# A nanobody on the helical face of a transposon protein

The surface this nanobody covers is built from helices. One stretch of the target offers small and hydrophobic side chains mixed with serines and asparagines, and another adds a tyrosine, lysines, a glutamate and more hydrophobic residues. The target is the putative RNA-directed DNA polymerase from transposon X-element of Trichonephila, and the sequence here may be just one domain of it.

Target sequence: MDIDILKAKRKSLRAAFSMGCNGISNRIETETLGNNEVNALYKQLQNKFSLLETTQEEISDLLLMSDELKNTYLEDFSKAEEYLDKFCQICSLLEAS

Starting nanobody, a VHH of 122 residues: AVQLQASGGGFVQPGGSLRLSCAASGFTFSLYTMGWFRQAPGKEREFVSYISSSGDSTYYEDSVKGRFTISRDNSKNTVYLQMNSLRAEDTATYYCAATAAPDDDESLYAYWGQGTQVTVSS

Folding the sequences together gives this model.
């Protein structure tokens, strides 16, 4: 698959994930959430992260296969790990709420 | 109410240093990525740097790498930007901002400070 298309898709998925995290953080700080609301927010964020994770794996594979681009893999992977860390943090907040 | 209060700007000669501070209130500071953006007169606002909620990850725009250092003190709900080797092109209003996920895209930042002016002139 074309890496430029995958990177555009990733940008949109990262935006959706980030907005989801902002929304969850705000609601936890301003509201008391019921169990059904917590479960719904968790599932929504998990779905967004899963799509991002799949797209990231495709990009990572293409970077490693390219003599031209493989030198960028480590920095790209490090950025993706920041998103994983945030996902885990928000999930923990939802479980504690 | 969420507030981000930026301070520490001023007038400085090229090659000089300034340290910006941004004090936060009204939200759980330790859960947010903090970023600095800047806007020169007549130009679009541009990303400068961000620091992850834990402080473990930092990222810088290429033009400031090696000269600027972002840091945070979660006990004081404050993010800092140490600016060294300042140049005329660094002249801008500097804004701190907060978002839940690490990102250099300003549209994803939920909370914004009022800005502090940095002027670098000989």
């Amino acid at each position: 698959m074309d890496i430029d298309i995958l990177k555009a898709k990733r940008k949109s998925l990262r935006a959706a994930f980030s907005m989801g995290c902002n929304g969850i953080s705000n609601r936890i700080e301003t509201e008391t959430l019921g169990n059904n609301e917590v479960n719904a927010l968790y599932k929504q964020l998990q779905n967004k992260f899963s799509l991002l994770e799949t797209t990231q794996e495709e990009i990572s594979d293409l970077l490693l296969m390219s003599d031209e681009l493989k030198n960028t893999y480590l920095e790209d992977f490090s950025k993706a790990e920041e998103y994983l860390d945030k996902f885990c943090q928000i999930c923990s907040l939802l479980e504690a709420s | 109410a969420v507030q981000l209060q930026a301070s520490g700007g001023g007038f400085v000669q090229p090659g000089g240093s300034l340290r910006l501070s941004c004090a936060a209130s009204g939200f759980t500071f330790s859960l947010y990525t903090m970023g600095w953006f800047r806007q020169a007169p007549g130009k679009e606002r541009e990303f400068v740097s961000y620091i992850s909620s834990s402080g473990d990850s930092t990222y810088y725009e290429d033009s400031v790498k090696g000269r600027f250092t972002i840091s945070r003190d979660n006990s004081k709900n404050t993010v800092y930007l140490q600016m060294n080797s300042l140049r005329a092109e660094d002249t801008a209003t500097y804004y701190c901002a907060a978002t839940a996920a690490p990102d250099d895209d300003e549209s994803l930042y939920a909370y914004w400070g009022q800005g502090t002016q940095v002027t670098v002139s000989s």

Numbering runs sequentially along each chain rather than by an antibody scheme. All structures and changes in binding are computed predictions, and none is confirmed by measurement.

In the starting model, the binder's CDR3 loop lays A100 against target C21 and N22, and A101 against target F17, S18 and Y83. CDR1 reaches target S25, E29, K86 and L93, while CDR2 meets target E82. Each mutant carries one substitution in the binder and is compared with the reference, the best design so far, which at first is the starting nanobody.

## CDR3 against the helices

Judged against the reference, A100L is predicted to weaken binding. The alanine rests on target C21 and N22, and its backbone hydrogen-bonds to target N22 and K86. With leucine, the nanobody has no reliable modelled position on the target. The new side chain may fit poorly where the backbone lies so close, but there is no trustworthy structure to show it.

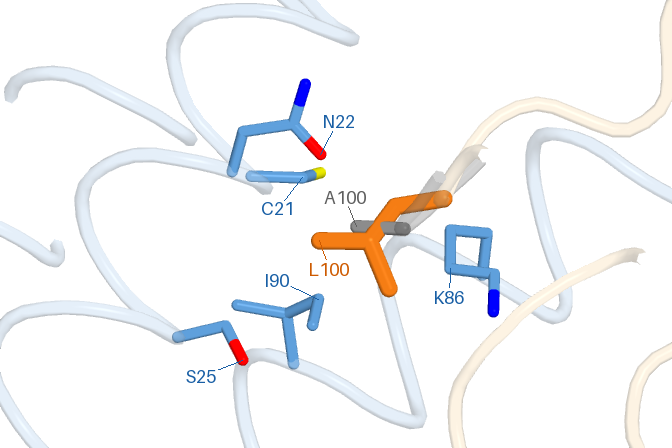
Binder substitution A100L, with the old side chain in gray, the new one in orange, and target C21, N22, S25, K86 and I90 in blue. Dashes in these pictures mark polar contacts in a single prediction; only those that persist from model to model count as bonds in the text.

For A101V, the predicted verdict on binding is neutral. Valine keeps alanine's packing against target F17, S18 and Y83 and also reaches target K86. Elsewhere, CDR3 gains contacts with target K79, N22 and N26, but binder P102 loses its backbone hydrogen bond to target Y83, and CDR2 loses contacts with target E82. The gains and losses may cancel, and the reference keeps its alanine.

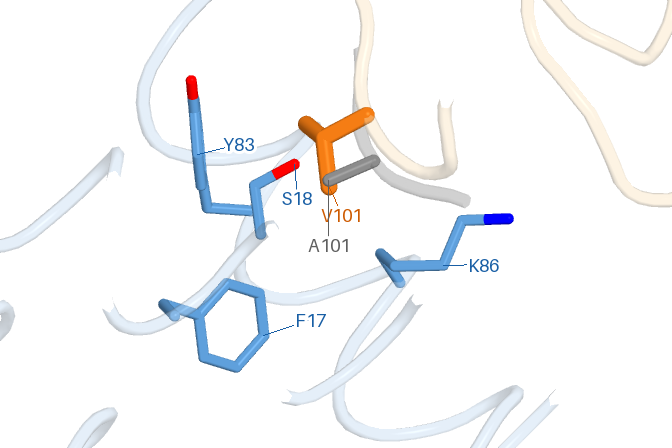
Binder A101V beside target F17, S18, Y83 and K86.

Following Y111F, the complex is predicted to be about as stable as before. This substitution removes a hydroxyl at the end of CDR3. Neither ring makes a lasting contact with the target in this setting, so there is probably little to lose.

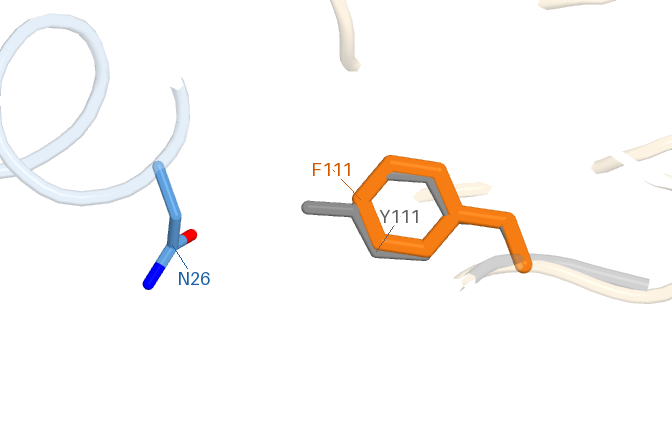
Binder Y111F, shown with target N26.

Given A101Y, the mutant is expected to fall far short of the reference in binding. A large aromatic ring replaces the methyl group that sits against target F17, S18 and Y83, and no dependable binding arrangement emerges. Since valine is tolerated here, the likely problem is that tyrosine needs more room than the site offers.

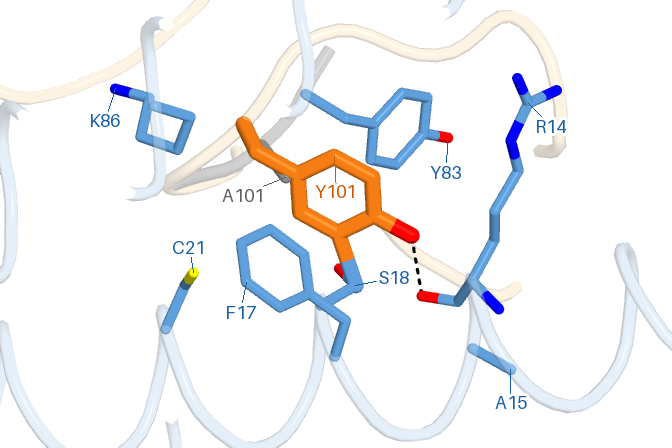
Binder A101Y among target residues including F17, S18, C21, Y83 and K86.

## CDR1 and target E29

Compared with the reference, T28N brings no real change in predicted binding. The threonine in CDR1 lies against target E29 and hydrogen-bonds to it through backbone and side chain. Asparagine gives up the side-chain bond and keeps the rest, which appears to be enough here.

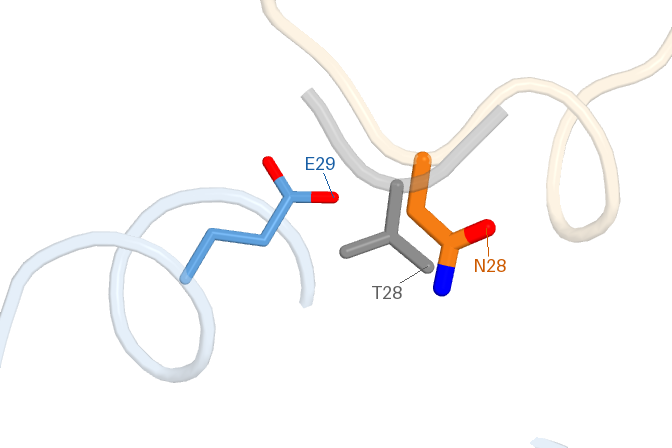
Binder T28N next to target E29.

Looking at T28K, the computed verdict is neutral. A lysine beside a glutamate could form a salt bridge, but none appears with target E29. Like asparagine, lysine retains only the packing and the backbone hydrogen bond.

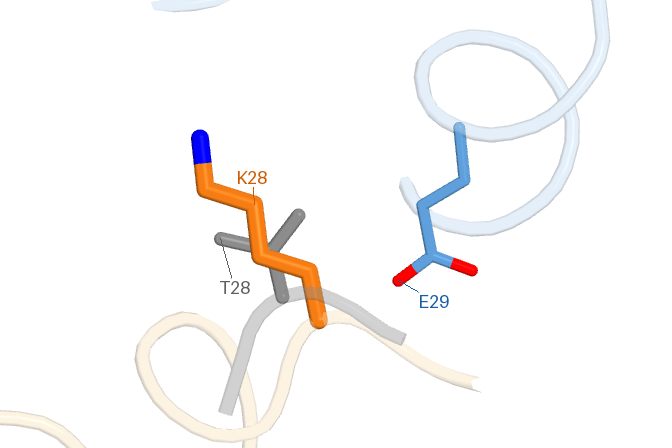
Binder T28K, shown with target E29.

After T28Y, the modelled complex is about equally stable. Tyrosine also loses the side-chain hydrogen bond while preserving the backbone bond and packing with target E29. Tolerance of such a big ring suggests open space around this position. The reference still carries threonine.

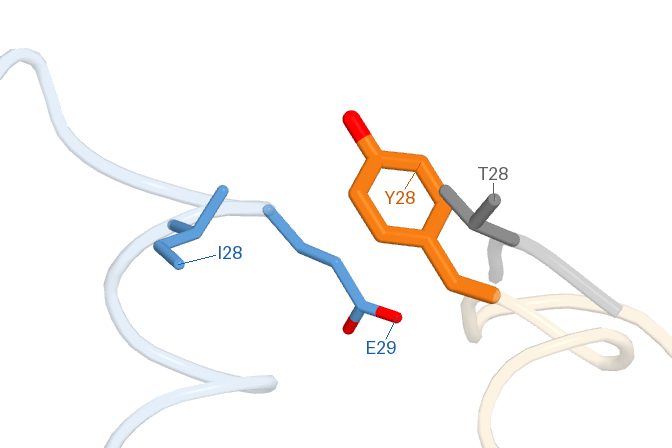
Binder T28Y alongside target I28 and E29.

## CDR3 around target S18, N22 and Y83

With A101W, the mutant is expected to bind far more weakly than the reference. Alanine's contacts with target F17, S18 and Y83 give way to a complex that cannot be modelled with confidence. Tryptophan is bulkier still than tyrosine, which supports the idea that space at binder position 101 is limited.

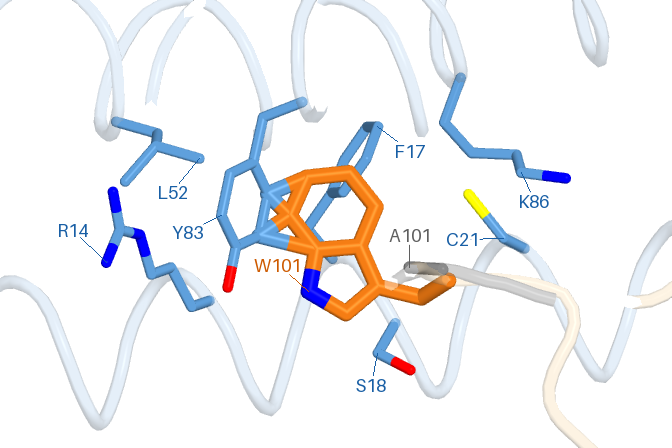
Binder A101W among target residues including F17, S18, C21, Y83 and K86.

Set against the reference, T99Y greatly diminishes predicted binding. The threonine only grazes target N22, yet with tyrosine the nanobody finds no convincing placement. A residue with little direct contact can still matter, and here a ring may crowd the interface or reshape CDR3.

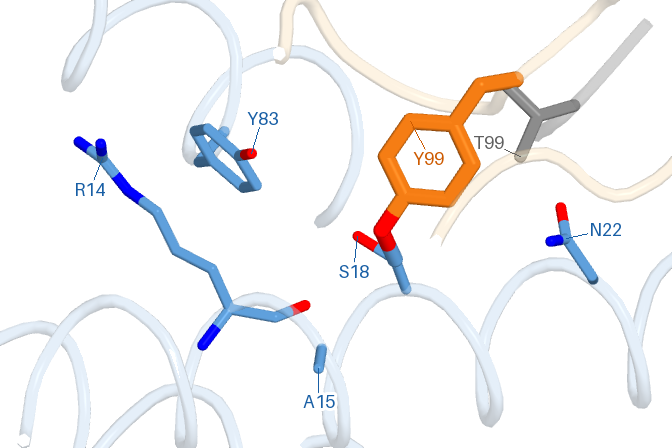
Binder T99Y with target R14, A15, S18, N22 and Y83.

For L108E, the predicted verdict is unfavorable. The leucine, farther along CDR3, leans on target A15, whereas the position of the glutamate mutant is uncertain. A plausible reason is that a carboxylate pays a price for leaving water, and an alanine methyl offers it nothing in return.

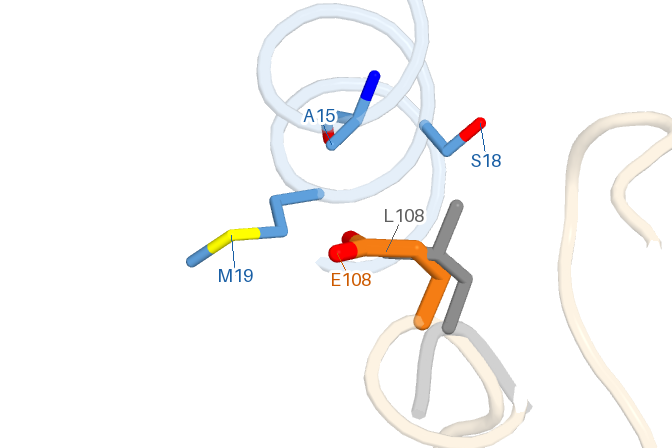
Binder L108E near target A15, S18 and M19.

Following A100I, the complex is predicted to be more stable, and this mutant becomes the reference. Isoleucine keeps the packing against target C21 and N22 and the backbone hydrogen bonds to target N22 and K86. It adds packing against target S18 and K86, while binder S57 stops packing against target E82.

Leucine has exactly the same atoms and fares worse than alanine, so size alone cannot be the explanation. Isoleucine branches at the beta carbon, right beside the backbone, and leucine one carbon farther out. The nearer branch may fill the available space without displacing the loop.

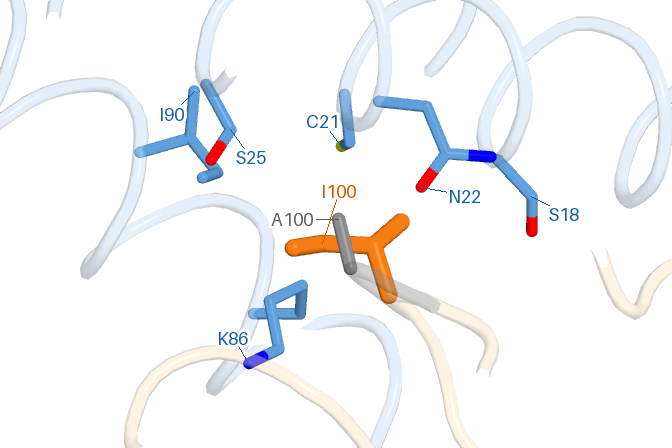
Binder A100I among target S18, C21, N22, S25, K86 and I90.

Given P102H, the mutant is expected to fall short of the new reference in binding. Histidine lies against target E82 as proline does, but the backbone hydrogen bond to target Y83 disappears, as does the one from binder I100 to target K86. Proline restricts backbone rotation, so it may hold this stretch in a shape that suits the helices.

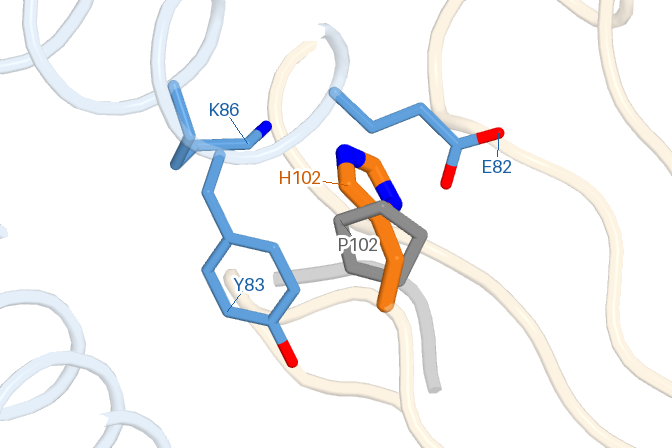
Binder P102H beside target E82, Y83 and K86.

Judged against the reference, D103Y lowers predicted binding. In this reference the aspartate packs against target K79, forms a salt bridge with it and hydrogen-bonds to target Y83. Tyrosine instead bonds to the backbone of target K11 and rests on target R14 and Y83, while binder I100 and A101 gain some packing. These additions apparently do not make up for the lost charge pair and hydrogen bond.

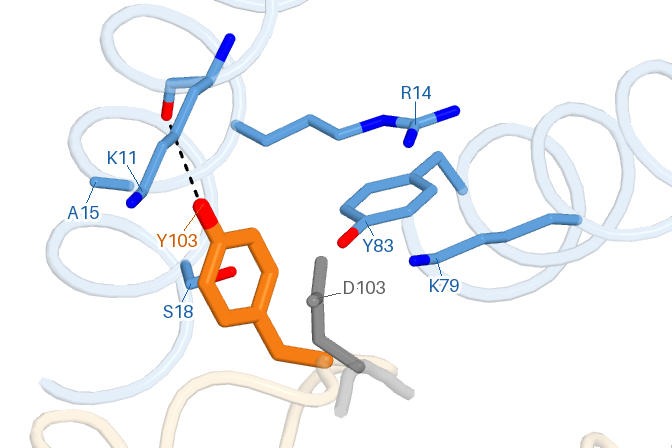
Binder D103Y with target residues including K11, R14, K79 and Y83.

Looking at A101V, now made alongside binder I100, the predicted verdict is strongly favorable, and the mutant becomes the reference. Alanine in this setting packs only against target Y83, whereas valine also engages target F17, S18, C21 and K86. Binder T99 gains a hydrogen bond to target N22, and binder I100 reaches target S25. The backbone bond of binder P102 moves from target Y83 to K79, and binder S57 and P102 lose contacts with target E82.

The same substitution is neutral in the starting nanobody, and the only sequence difference is A100I. The value of valine therefore depends on its neighbor, perhaps because the two beta-branched residues seat the loop together.

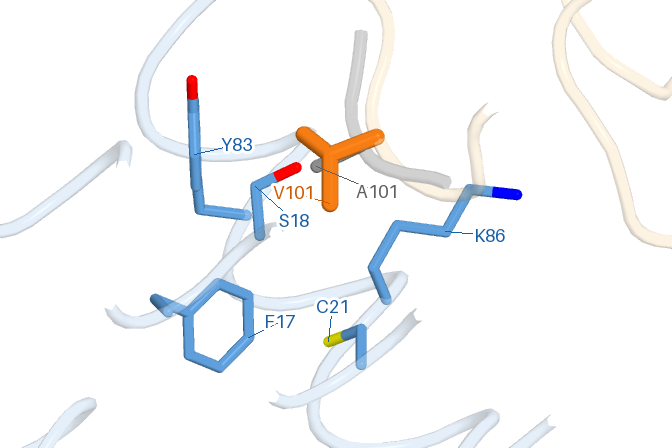
Binder A101V among target F17, S18, C21, Y83 and K86.

## CDR1 and the base of CDR3

Following T28S, the modelled complex is much less stable. Serine hydrogen-bonds to target E29 through backbone and side chain, just as threonine does, so the contacts do not explain the loss. The missing methyl could affect loop shape, although the starting nanobody tolerates quite different side chains here.

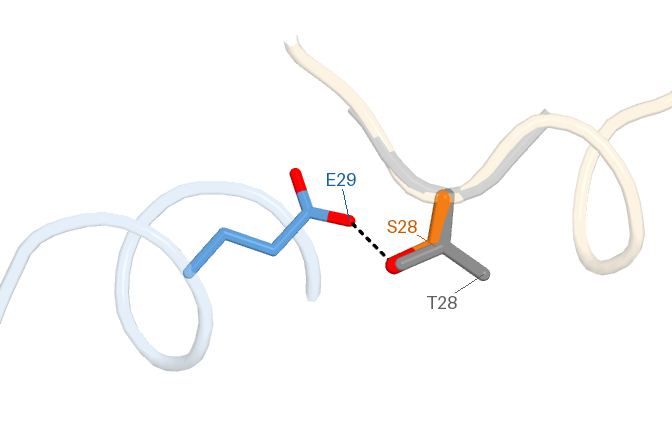
Binder T28S next to target E29.

With Y32F, the mutant is expected to trail the reference in binding by a wide margin. The CDR1 tyrosine hydrogen-bonds to target S25, while phenylalanine, lacking the hydroxyl, only brushes target N22 and S25. In CDR3, binder T99 loses its bond to target N22, and binder I100 loses its packing against target S25 and its backbone bond to target K86.

A new salt bridge from binder D105 to target K11 and packing of binder P102 against target E82 do not compensate. The hydroxyl seems to help position both loops.

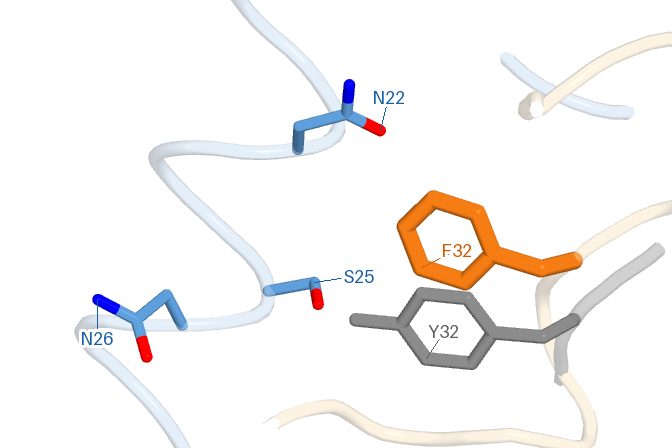
Binder Y32F with target N22, S25 and N26.

Relative to the reference, T28R is predicted to diminish binding. Arginine lies against target E29 and forms a salt bridge with it, but threonine's backbone and side-chain hydrogen bonds are gone. A charge pair that is probably exposed to water may be worth less than the bonds it replaces.

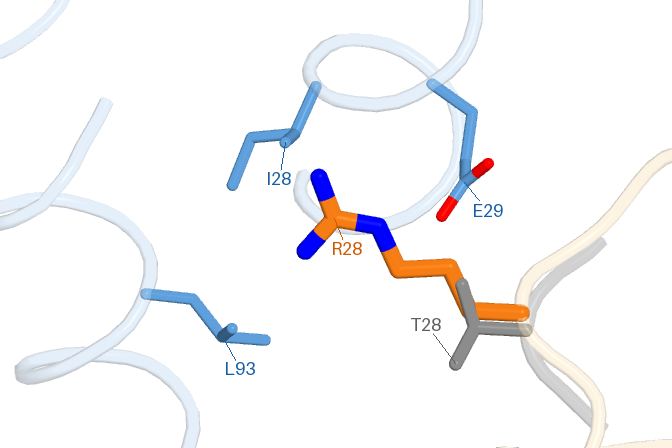
Binder T28R near target I28, E29 and L93.

For T99H, the computed verdict is strongly unfavorable. Threonine's hydrogen bond to target N22 gives way to glancing contact with target S18 and Y83. Binder Y32 shifts from target S25 to N22, binder I100 loses its backbone bond to target N22, and binder S53 loses its bond to target K86. As with tyrosine, a ring at this position appears to disrupt its surroundings.

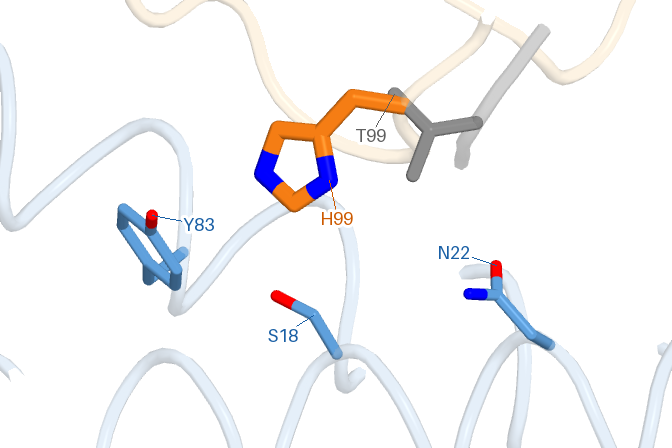
Binder T99H beside target S18, N22 and Y83.

After L31I, the complex is predicted to be more stable, and the substitution is kept. Leucine in CDR1 rests on target L93, whereas isoleucine rests on target Q89 and makes a backbone hydrogen bond to target K86. Moving the branch toward the backbone may let the loop settle closer to this helix.

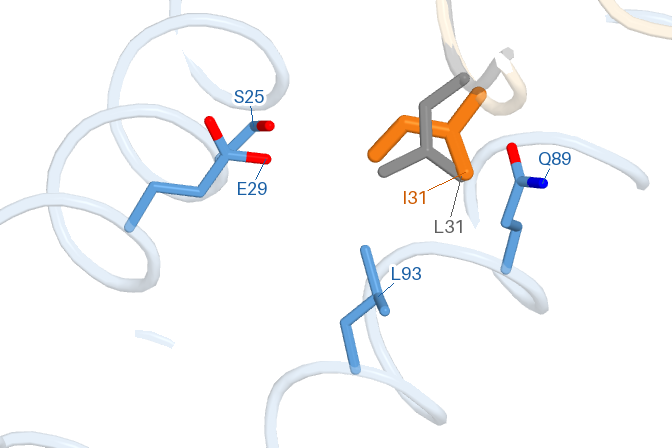
Binder L31I with target S25, E29, Q89 and L93.

## The whole interface

The best design in the series combines L31I, A100I and A101V. Its interface is modelled with confidence, and it is predicted to bind far better than the starting nanobody.

Final sequence: AVQLQASGGGFVQPGGSLRLSCAASGFTFSIYTMGWFRQAPGKEREFVSYISSSGDSTYYEDSVKGRFTISRDNSKNTVYLQMNSLRAEDTATYYCAATIVPDDDESLYAYWGQGTQVTVSS

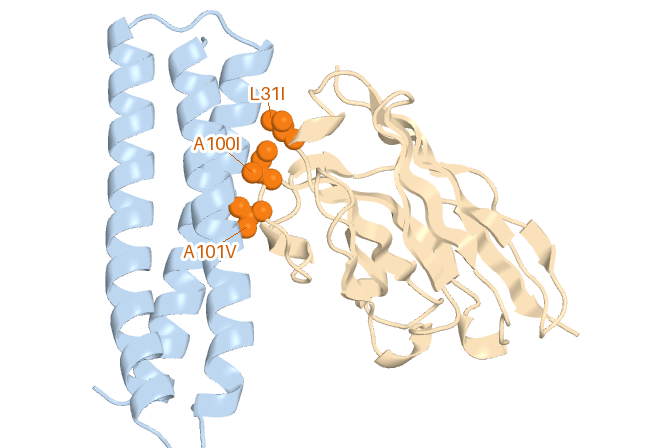
The whole final complex, with the target in pale blue, the binder in pale orange and the side chains that differ from the start as orange spheres.

Above all, the predictions favor a pair of beta-branched hydrophobic residues in CDR3. Binder I100 covers target C21, N22, S25, K86 and I90 while its backbone bonds to target N22 and K86. Binder V101 fits against target F17, S18, C21, Y83 and K86, and its benefit appears only with the isoleucine in place. In CDR1, isoleucine is also preferred to leucine at position 31.

Around this packing, the models favor precisely placed polar groups: binder Y32 bonding to target S25, binder T99 to target N22, and binder T28 to target E29. Position 28 is permissive in the starting nanobody, but serine and arginine both cost predicted binding once I100 and V101 are present. Binder P102, D103 and L108 each outperform the one alternative tried, with the leucine lying against target A15 and M19 in the final model.

The predictions argue against rings at binder positions 99 and 101, leucine at 100, glutamate at 108 and removal of the hydroxyl at 32. On this surface they reward modest additions of well-shaped hydrophobic bulk that preserve the hydrogen bonds to target N22, S25 and K86.